A glutamate projects from a loop of the target, a TIGR04076 family protein from Euryarchaeota, toward the heavy chain of an antibody Fv.

Target: MVGFNWSKFNLIFNEMNFMDHILLIYYGGIFLSLKCKITVLKKNLDEELAQEYCQNEVTTCPVFREGQEFITGFEKPEGFCDWAWNDIYKFVAVLLAGGNFSKDIFEGWMKDDKTMITCCTDAIRPVIFKIEKLMVEN

Starting antibody: VH: EVQLVQSGAEVKKPGASVKVSCKASGYTFIGYTLHWVRQAPGQGLEWMGRIYANDGYTNYAQKFQGRVTMTRDTSISTAYMELSRLRSDDTAVYYCARNYGKYWGQGTLVTVSS VL: QSVLTQPPSVSEAPRQRVTISCSGSSSKMRSLKIHWYQQLPGKAPKLLIYYNDKRPAGVSDRFSGSKSGTSASLAISGLQSEDEADYYCAAYDVSLKGLVFGGGTKLTVL

Folding the sequences together gives this model.
Amino acid sequence: MVGFNWSKFNLIFNEMNFMDHILLIYYGGIFLSLKCKITVLKKNLDEELAQEYCQNEVTTCPVFREGQEFITGFEKPEGFCDWAWNDIYKFVAVLLAGGNFSKDIFEGWMKDDKTMITCCTDAIRPVIFKIEKLMVEN
Amino acid sequence: EVQLVQSGAEVKKPGASVKVSCKASGYTFIGYTLHWVRQAPGQGLEWMGRIYANDGYTNYAQKFQGRVTMTRDTSISTAYMELSRLRSDDTAVYYCARNYGKYWGQGTLVTVSS
Amino acid sequence: QSVLTQPPSVSEAPRQRVTISCSGSSSKMRSLKIHWYQQLPGKAPKLLIYYNDKRPAGVSDRFSGSKSGTSASLAISGLQSEDEADYYCAAYDVSLKGLVFGGGTKLTVL
Repeated sequence: MVGFNWSKFNLIFNEMNFMDHILLIYYGGIFLSLKCKITVLKKNLDEELAQEYCQNEVTTCPVFREGQEFITGFEKPEGFCDWAWNDIYKFVAVLLAGGNFSKDIFEGWMKDDKTMITCCTDAIRPVIFKIEKLMVEN
Repeated sequence: EVQLVQSGAEVKKPGASVKVSCKASGYTFIGYTLHWVRQAPGQGLEWMGRIYANDGYTNYAQKFQGRVTMTRDTSISTAYMELSRLRSDDTAVYYCARNYGKYWGQGTLVTVSS
Repeated sequence: QSVLTQPPSVSEAPRQRVTISCSGSSSKMRSLKIHWYQQLPGKAPKLLIYYNDKRPAGVSDRFSGSKSGTSASLAISGLQSEDEADYYCAAYDVSLKGLVFGGGTKLTVL
């Protein structure tokens, strides 16, 4: 994502990290928290690259299951792979900080302002994630 | 030690189904792909399909598409191959194998006789 | 029908060297990684060579594999009577999304 201002994200992230658990939306007598839902959409395997570069037969990612869901704030949810979390965290942070991937510098990208589609960085067998903003009752 | 232990021999009539099991031990079952290969008497090896043990995704040889079903039960580290609408030319030894045949089960003879 | 073609039989004297060929179209052979199996009568196949020329632990260095052009070869040196078996080549063909086997070669040690 060329031209994206990461230093501004850092500032927003630091402020929202502390306030994420304190800033509640009061609506109709209900307190709501902003979270993200992460859904495992697809598990891919590039069989040509696997045969060319891997020592043995390779299977799809053994860590995630397609359809698996996680609810998270700024901290890695239990059972989420550390490597994949490191790869996708920046997108989670943007959504939790009130950002989007559909407007302004992302005009024409995502269909709505609640969603991002991304992946882990395993080029041989990438896992595709959907990340969605979610308002959760307390 | 990696082992693949298959269910015992079966005798079936034409039109029936057979389900062969392959119990794995000595490794993390969900980390590997299992292949099913058969061999008719006096004939060569024939690939039937594969299953990813972690997510159950399968790929079948075109010849068996619509007649074969491969499944697994990760709680007991066991893969299954079911072949339906059996006919006499399905008489063969059926093998499970891992890692492109680095490890093989002992084979299961299925005899289809009228 | 096999994408990979092997001679139906080969023979050679004890202590000699034999090669078993495995051929296919040049476009297929360029991308395929060839595996070789030994099958003794009544037994499950045993992997001898994988990925053209790799030998798994426990397999004698009398067995070697190579691939060149439209052909792959299994070589067996110092032939012994216990080497009499059927030998198969195989490869995973990404375009077919499946494993393909050659027709097999019966080795006789005279």

That glutamate is Glu57, on a loop running through Thr59, Thr60 and Pro62. A nearby helix presents Glu47, Glu48, Gln51 and Glu52. Antibody residues are marked HC (heavy chain) or LC (light chain) and numbered sequentially along each chain; unmarked residues belong to the target. All structures and binding effects here are computed, not measured.

## Candidate 1

Problem: HC Asn99 hydrogen-bonds through its backbone to Glu57, while LC Ser31 has no steady contact. What follows from changing HC asparagine 99 to aspartate and LC serine 31 to lysine?

Solution: Predicted affinity increases, making this the current lead. HC Asp99 adds a hydrogen bond to the Glu57 backbone and packs against Asn56, perhaps outweighing the like charge of Glu57. LC Lys31 grazes Glu48.

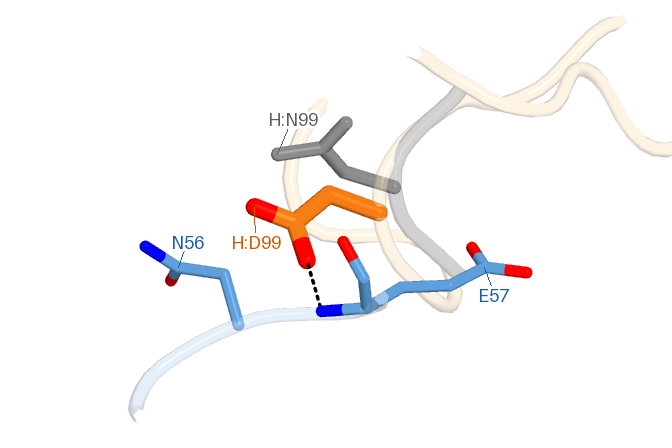
HC asparagine 99 to aspartate beside Asn56 and Glu57, with the old side chain gray, the new orange and the target blue. These views use one predicted model apiece and draw its polar contacts as dashes; the text counts only contacts that most of the models share.

## Candidate 2

Problem: HC Tyr32 grazes Thr59; LC Tyr92 packs and hydrogen-bonds with Glu47 and Gln51. How do HC tyrosine 32 to asparagine and LC tyrosine 92 to alanine fare?

Solution: They rank far worse and are dropped. HC Asn32 still grazes Thr59, but LC Ala92 hardly reaches Gln51. Losing that ring and hydroxyl is the likelier cause.

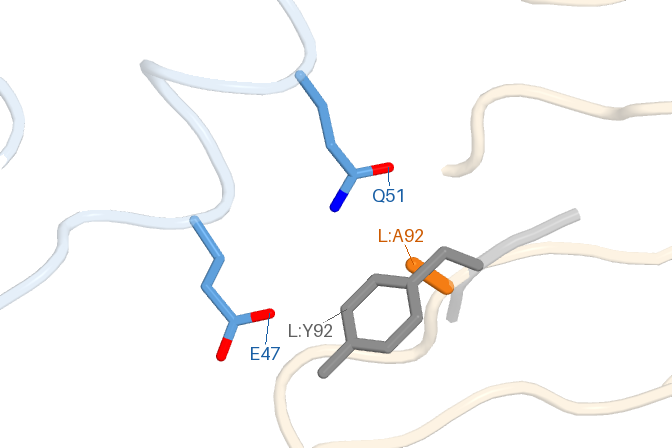
LC tyrosine 92 to alanine, with Glu47 and Gln51.

## Candidate 3

Problem: HC Tyr52 meets Thr60, HC Asp99 meets Asn56 and Glu57, LC Tyr51 meets Gln55, and LC Val94 meets Glu47 and Glu48. What about HC tyrosine 52 to glutamine, HC aspartate 99 to glutamate, LC tyrosine 51 to phenylalanine and LC valine 94 to leucine?

Solution: The calculation disfavors the set, so the lead stands. HC Gln52 hydrogen-bonds to Thr60 and LC Leu94 packs as before, but LC Phe51 only brushes the target. HC Glu99, possibly too long, loses its bonds to Glu57.

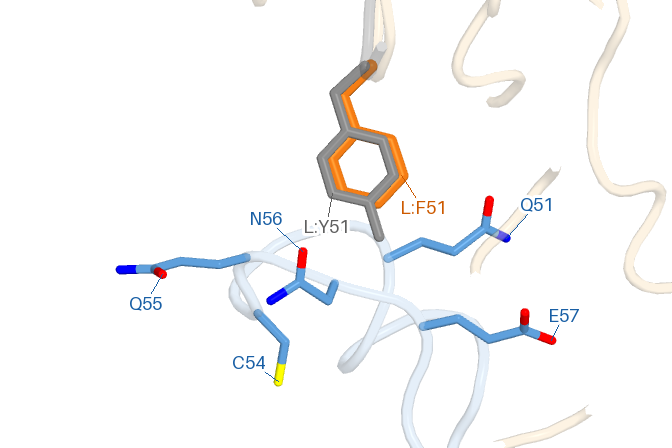
LC tyrosine 51 to phenylalanine, with Gln51, Gln55 and Asn56.

## Candidate 4

Problem: LC Lys33 packs on Gln51 and forms a salt bridge with Glu52; LC Val94 rests against Glu47 and Glu48. What comes of LC lysine 33 to arginine and LC valine 94 to glutamine?

Solution: Predicted affinity decreases sharply, and neither is kept. The antibody cannot be placed reliably, so contacts offer no explanation.

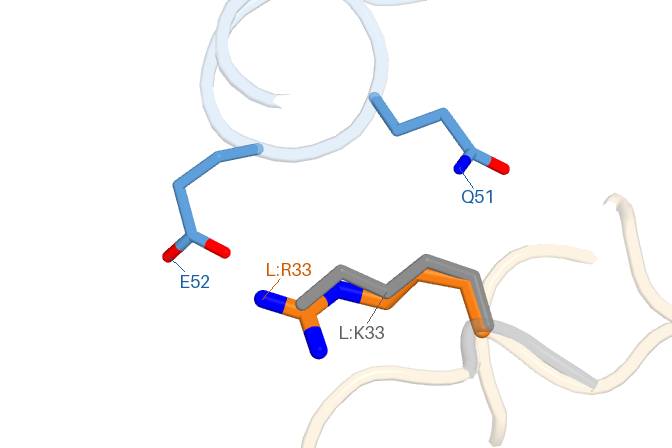
LC lysine 33 to arginine, overlaid on the earlier pose near Gln51 and Glu52.

## Candidate 5

Problem: HC Thr33 contacts Glu57 and Thr59, HC Tyr57 contacts Glu66, and HC Tyr100 contacts Glu57. How does the heavy chain take threonine 33 to isoleucine, tyrosine 57 to lysine and tyrosine 100 to arginine?

Solution: The candidate ranks far worse and is discarded. Added positive charge might seem to suit an acidic site, but the pose is too uncertain to assign a cause.

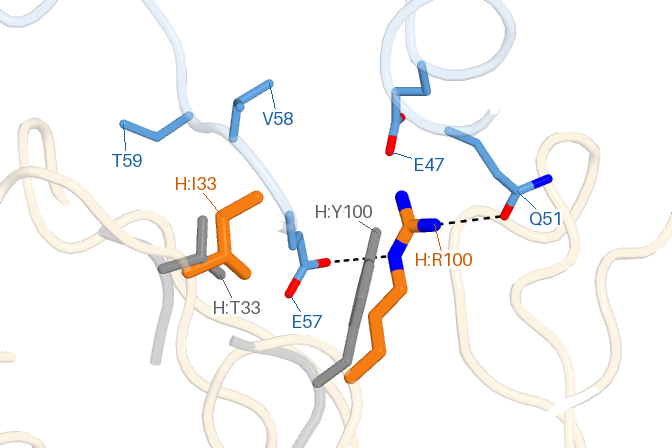
HC tyrosine 100 to arginine and threonine 33 to isoleucine, with Gln51, Glu57 and Thr59.

## Candidate 6

Problem: HC Gly31 and HC Tyr32 graze Thr59, HC Thr33 hydrogen-bonds to it, and HC Tyr52 packs on Thr60. What happens with HC glycine 31 to phenylalanine, tyrosine 32 to histidine, threonine 33 to isoleucine and tyrosine 52 to leucine?

Solution: The modelled interface improves, and all four enter the current lead. HC Phe31 reaches Pro62, HC Ile33 packs against Glu57 and Thr59, and HC Leu52 against Thr60; HC His32 remains peripheral. Nonpolar cover for the proline ring and threonine methyls plausibly repays the lost hydrogen bonds.

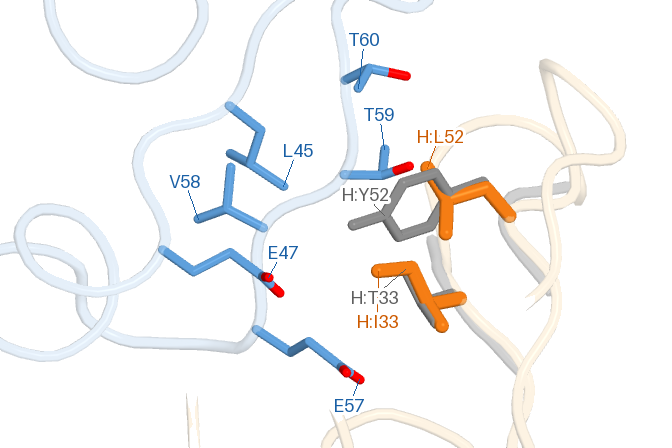
HC threonine 33 to isoleucine and tyrosine 52 to leucine, with Glu57, Thr59 and Thr60.

## Candidate 7

Problem: HC Phe31 covers Pro62, HC Ile33 covers Glu57 and Thr59, and HC Tyr57 now lacks steady contact. What is the effect of HC phenylalanine 31 to serine, isoleucine 33 to leucine and tyrosine 57 to aspartate?

Solution: The trio is strongly disfavored by the calculation and set aside. No dependable pose emerges, leaving the cause open.

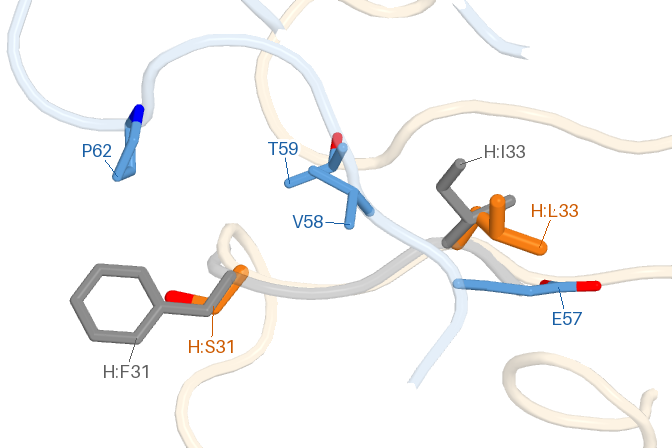
HC isoleucine 33 to leucine and phenylalanine 31 to serine, with Glu57, Thr59 and Pro62.

## Candidate 8

Problem: HC Arg50 pairs with Glu47, HC Leu52 packs on Thr60, and HC Asp55 engages Lys43 and Thr60. How do HC arginine 50 to leucine, leucine 52 to valine and aspartate 55 to glutamate compare?

Solution: They are expected to hurt badly, so the lead is unchanged. The placement is unreliable, though leucine clearly cannot supply arginine's salt bridge.

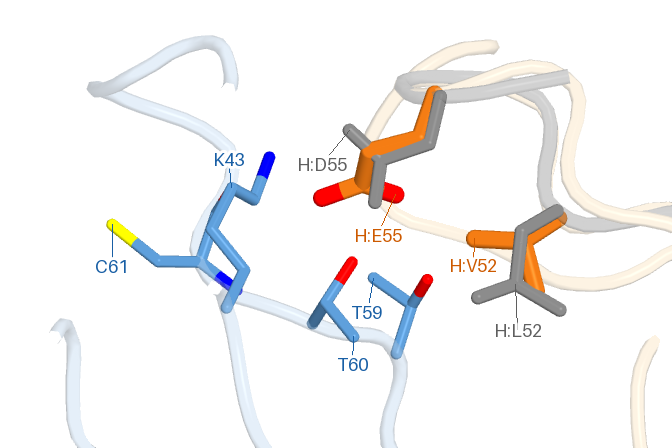
HC aspartate 55 to glutamate and leucine 52 to valine, overlaid on the earlier pose near Lys43 and Thr60.

## Candidate 9

Problem: HC Tyr57 has no steady partner, and HC Tyr100 packs on Glu57. What do HC tyrosine 57 to lysine and tyrosine 100 to arginine do in the current lead?

Solution: Predicted affinity decreases, and both are dropped. HC Lys57 gains a salt bridge with Glu66 and HC Arg100 still contacts Glu57. However, LC Tyr51 loses Asn56 and LC Tyr92 loses Gln51, which may cost more.

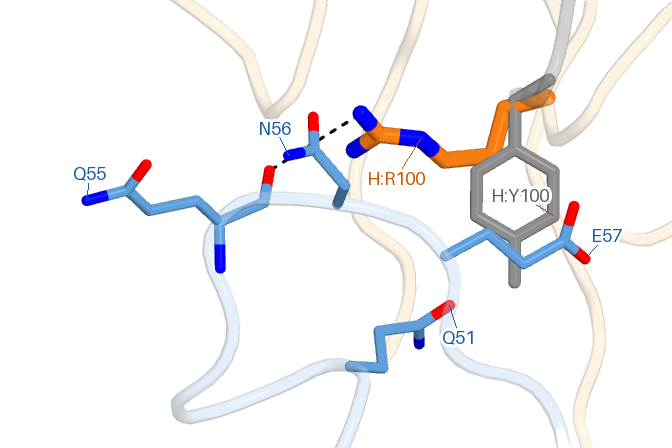
HC tyrosine 100 to arginine, with Gln51, Asn56 and Glu57.

## Candidate 10

Problem: HC Phe31 and HC Ile33 lie against Pro62, Thr59 and Glu57. What results from HC phenylalanine 31 to serine and isoleucine 33 to glycine?

Solution: The modelled interface deteriorates, and the lead stays. HC Ser31 only skims Thr59 and HC Gly33 has no steady contact. HC Arg50 gains a salt bridge with Glu57, apparently too little to replace the packing.

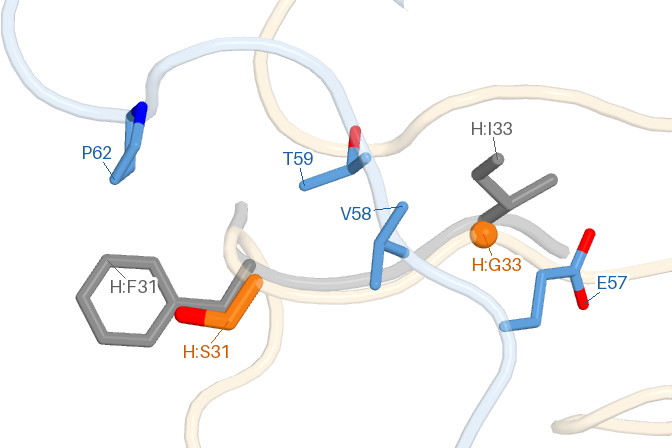
HC isoleucine 33 to glycine and phenylalanine 31 to serine, with Glu57, Thr59 and Pro62.

## Candidate 11

Problem: HC Ile33 packs on Glu57 and Thr59, and HC Leu52 on Thr60. Where do HC isoleucine 33 to threonine and leucine 52 to phenylalanine rank?

Solution: They rank worse and are not retained. HC Phe52 adds contact with Leu45, but HC Thr33 misses Thr59 and LC Lys97 loses its salt bridge with Glu47. Those losses probably dominate.

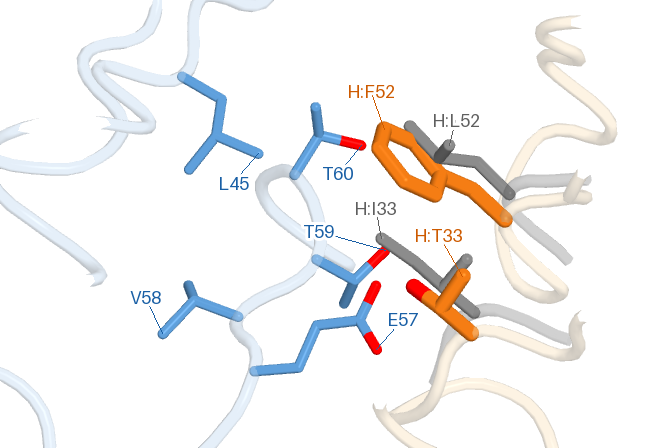
HC isoleucine 33 to threonine and leucine 52 to phenylalanine, with Leu45, Glu57, Thr59 and Thr60.

## Candidate 12

Problem: HC Phe31 covers Pro62, HC Tyr57 lacks steady contact, and LC Lys31 grazes Glu48. What about HC phenylalanine 31 to glycine, HC tyrosine 57 to aspartate and LC lysine 31 to serine?

Solution: Predicted affinity falls steeply, and the candidate is rejected. Pro62 loses the ring, HC Asp57 finds no partner, and LC Ser31 skims Gln51. Lost packing and a more negative antibody facing an acidic site may both contribute.

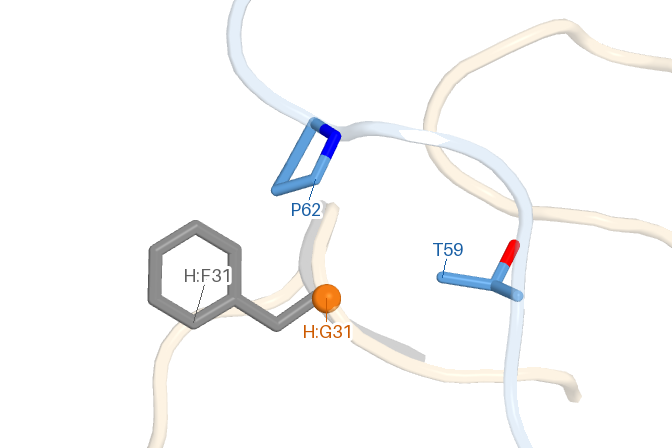
HC phenylalanine 31 to glycine, with Thr59 and Pro62.

## Candidate 13

Problem: HC Ile33, HC Leu52 and HC Tyr100 pack along Glu57, Thr59 and Thr60. What if HC isoleucine 33 to threonine and leucine 52 to phenylalanine are joined by tyrosine 100 to arginine?

Solution: This ranks far worse and is discarded. HC Arg100 hydrogen-bonds to Asn56 and Glu57, but neither it nor HC His35 packs on Glu57. Only the arginine distinguishes this from candidate 11, suggesting that tyrosine suits the position better.

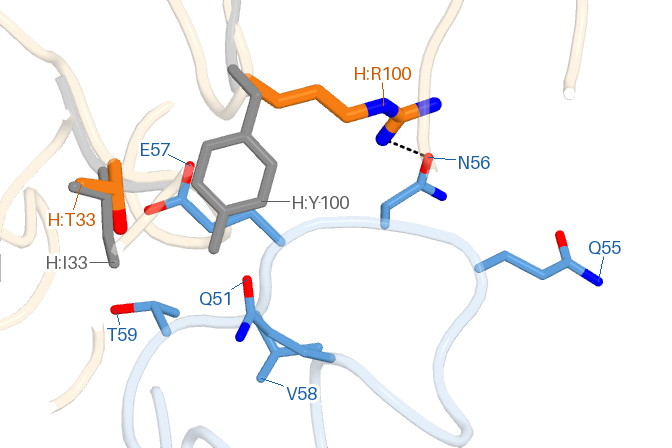
HC isoleucine 33 to threonine and tyrosine 100 to arginine, with Asn56, Glu57 and Thr59.

## Candidate 14

Problem: HC Ile33 and HC Tyr100 pack on Glu57, and LC Val94 on Glu47 and Glu48. How do HC isoleucine 33 to leucine, HC tyrosine 100 to leucine and LC valine 94 to glutamine perform?

Solution: The calculation strongly disfavors them, and none is kept. Without a trustworthy pose, their effects cannot be separated.

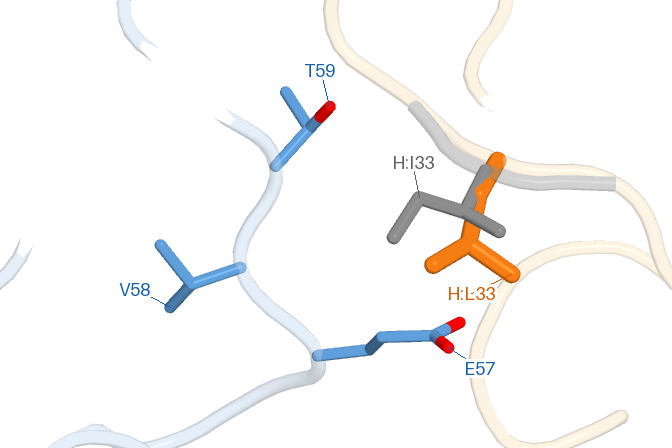
HC isoleucine 33 to leucine, overlaid on the earlier pose near Glu57 and Thr59.

## Candidate 15

Problem: HC Phe31 meets Pro62, HC Tyr100 meets Glu57, LC Lys31 grazes Glu48, and HC Tyr57 has no steady partner. What follows from HC phenylalanine 31 to leucine, tyrosine 57 to lysine and tyrosine 100 to arginine, plus LC lysine 31 to serine?

Solution: The substitutions are expected to hurt, so the lead holds. HC Leu31 keeps Pro62, HC Lys57 pairs with Glu66, and LC Ser31 hydrogen-bonds to Gln51. Yet HC Arg100 scarcely reaches Glu57 and LC Tyr92 again loses Gln51, a plausible cost.

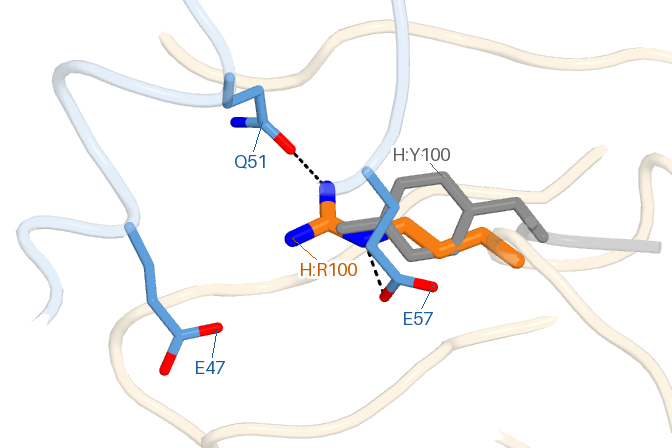
HC tyrosine 100 to arginine, with Glu47, Gln51 and Glu57.

## Candidate 16

Problem: HC Asn54 hydrogen-bonds to Thr60 and Cys61, LC Tyr50 grazes Gln55, and LC Gly98 has no steady contact. What comes of HC asparagine 54 to proline, LC tyrosine 50 to histidine and LC glycine 98 to valine?

Solution: Predicted affinity increases, and all three are kept. HC Pro54 packs on Thr59, LC His50 grazes Gln55, and LC Val98 stays clear. HC Asp99 and LC Tyr51 gain hydrogen bonds to the Glu57 backbone. Proline may stiffen its loop, but no substitution is tested alone.

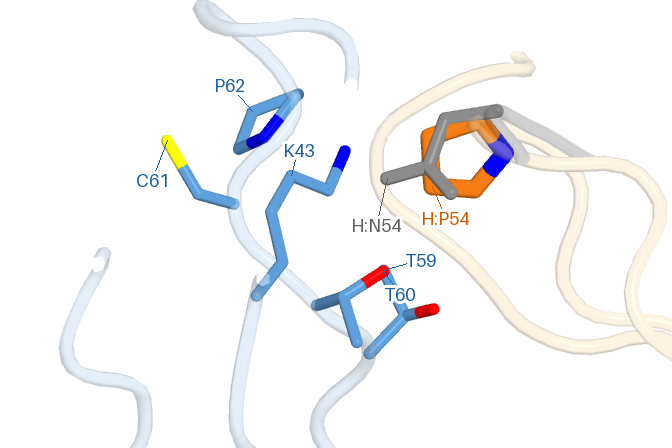
HC asparagine 54 to proline, with Thr59, Thr60 and Cys61.

## What the predictions favor

Candidate 16, which builds on candidates 1 and 6, is the overall best. It ranks far better than the start, with a moderately confident predicted interface.

Final antibody: VH: EVQLVQSGAEVKKPGASVKVSCKASGYTFIFHILHWVRQAPGQGLEWMGRILAPDGYTNYAQKFQGRVTMTRDTSISTAYMELSRLRSDDTAVYYCARDYGKYWGQGTLVTVSS VL: QSVLTQPPSVSEAPRQRVTISCSGSSSKMRKLKIHWYQQLPGKAPKLLIHYNDKRPAGVSDRFSGSKSGTSASLAISGLQSEDEADYYCAAYDVSLKVLVFGGGTKLTVL

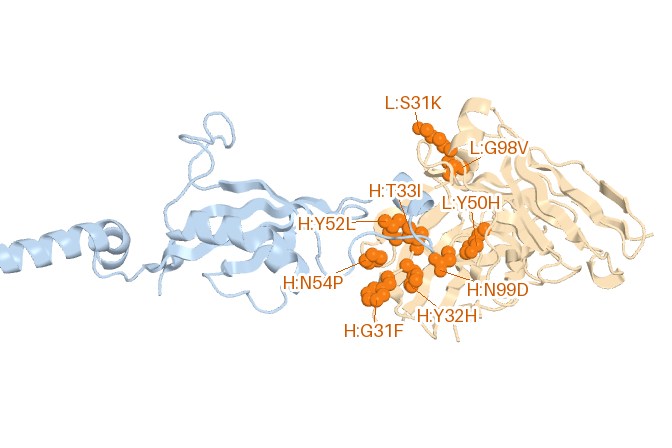
The final complex, with the target pale blue, the antibody pale orange and the changed side chains as orange spheres.

The predictions favor enclosing Glu57, with packing from HC Ile33 and HC Tyr100 and hydrogen bonds from HC His35, HC Asp99 and LC Tyr51. Thr59 and Pro62 appear to want nonpolar partners, here HC Ile33, HC Pro54 and HC Phe31.

Charged partners complete the modelled interface: HC Arg50 and LC Lys97 for Glu47, LC Lys31 for Glu48, LC Lys33 for Glu52, and HC Asp55 for Lys43. LC Tyr92 supplies a ring and hydroxyl against Glu47 and Gln51.

The calculations argue against shrinking HC Phe31, HC Ile33 or LC Tyr92, placing aspartate at HC 57, or trading HC Tyr100 for arginine. Because substitutions come in groups, most of these preferences remain inferences.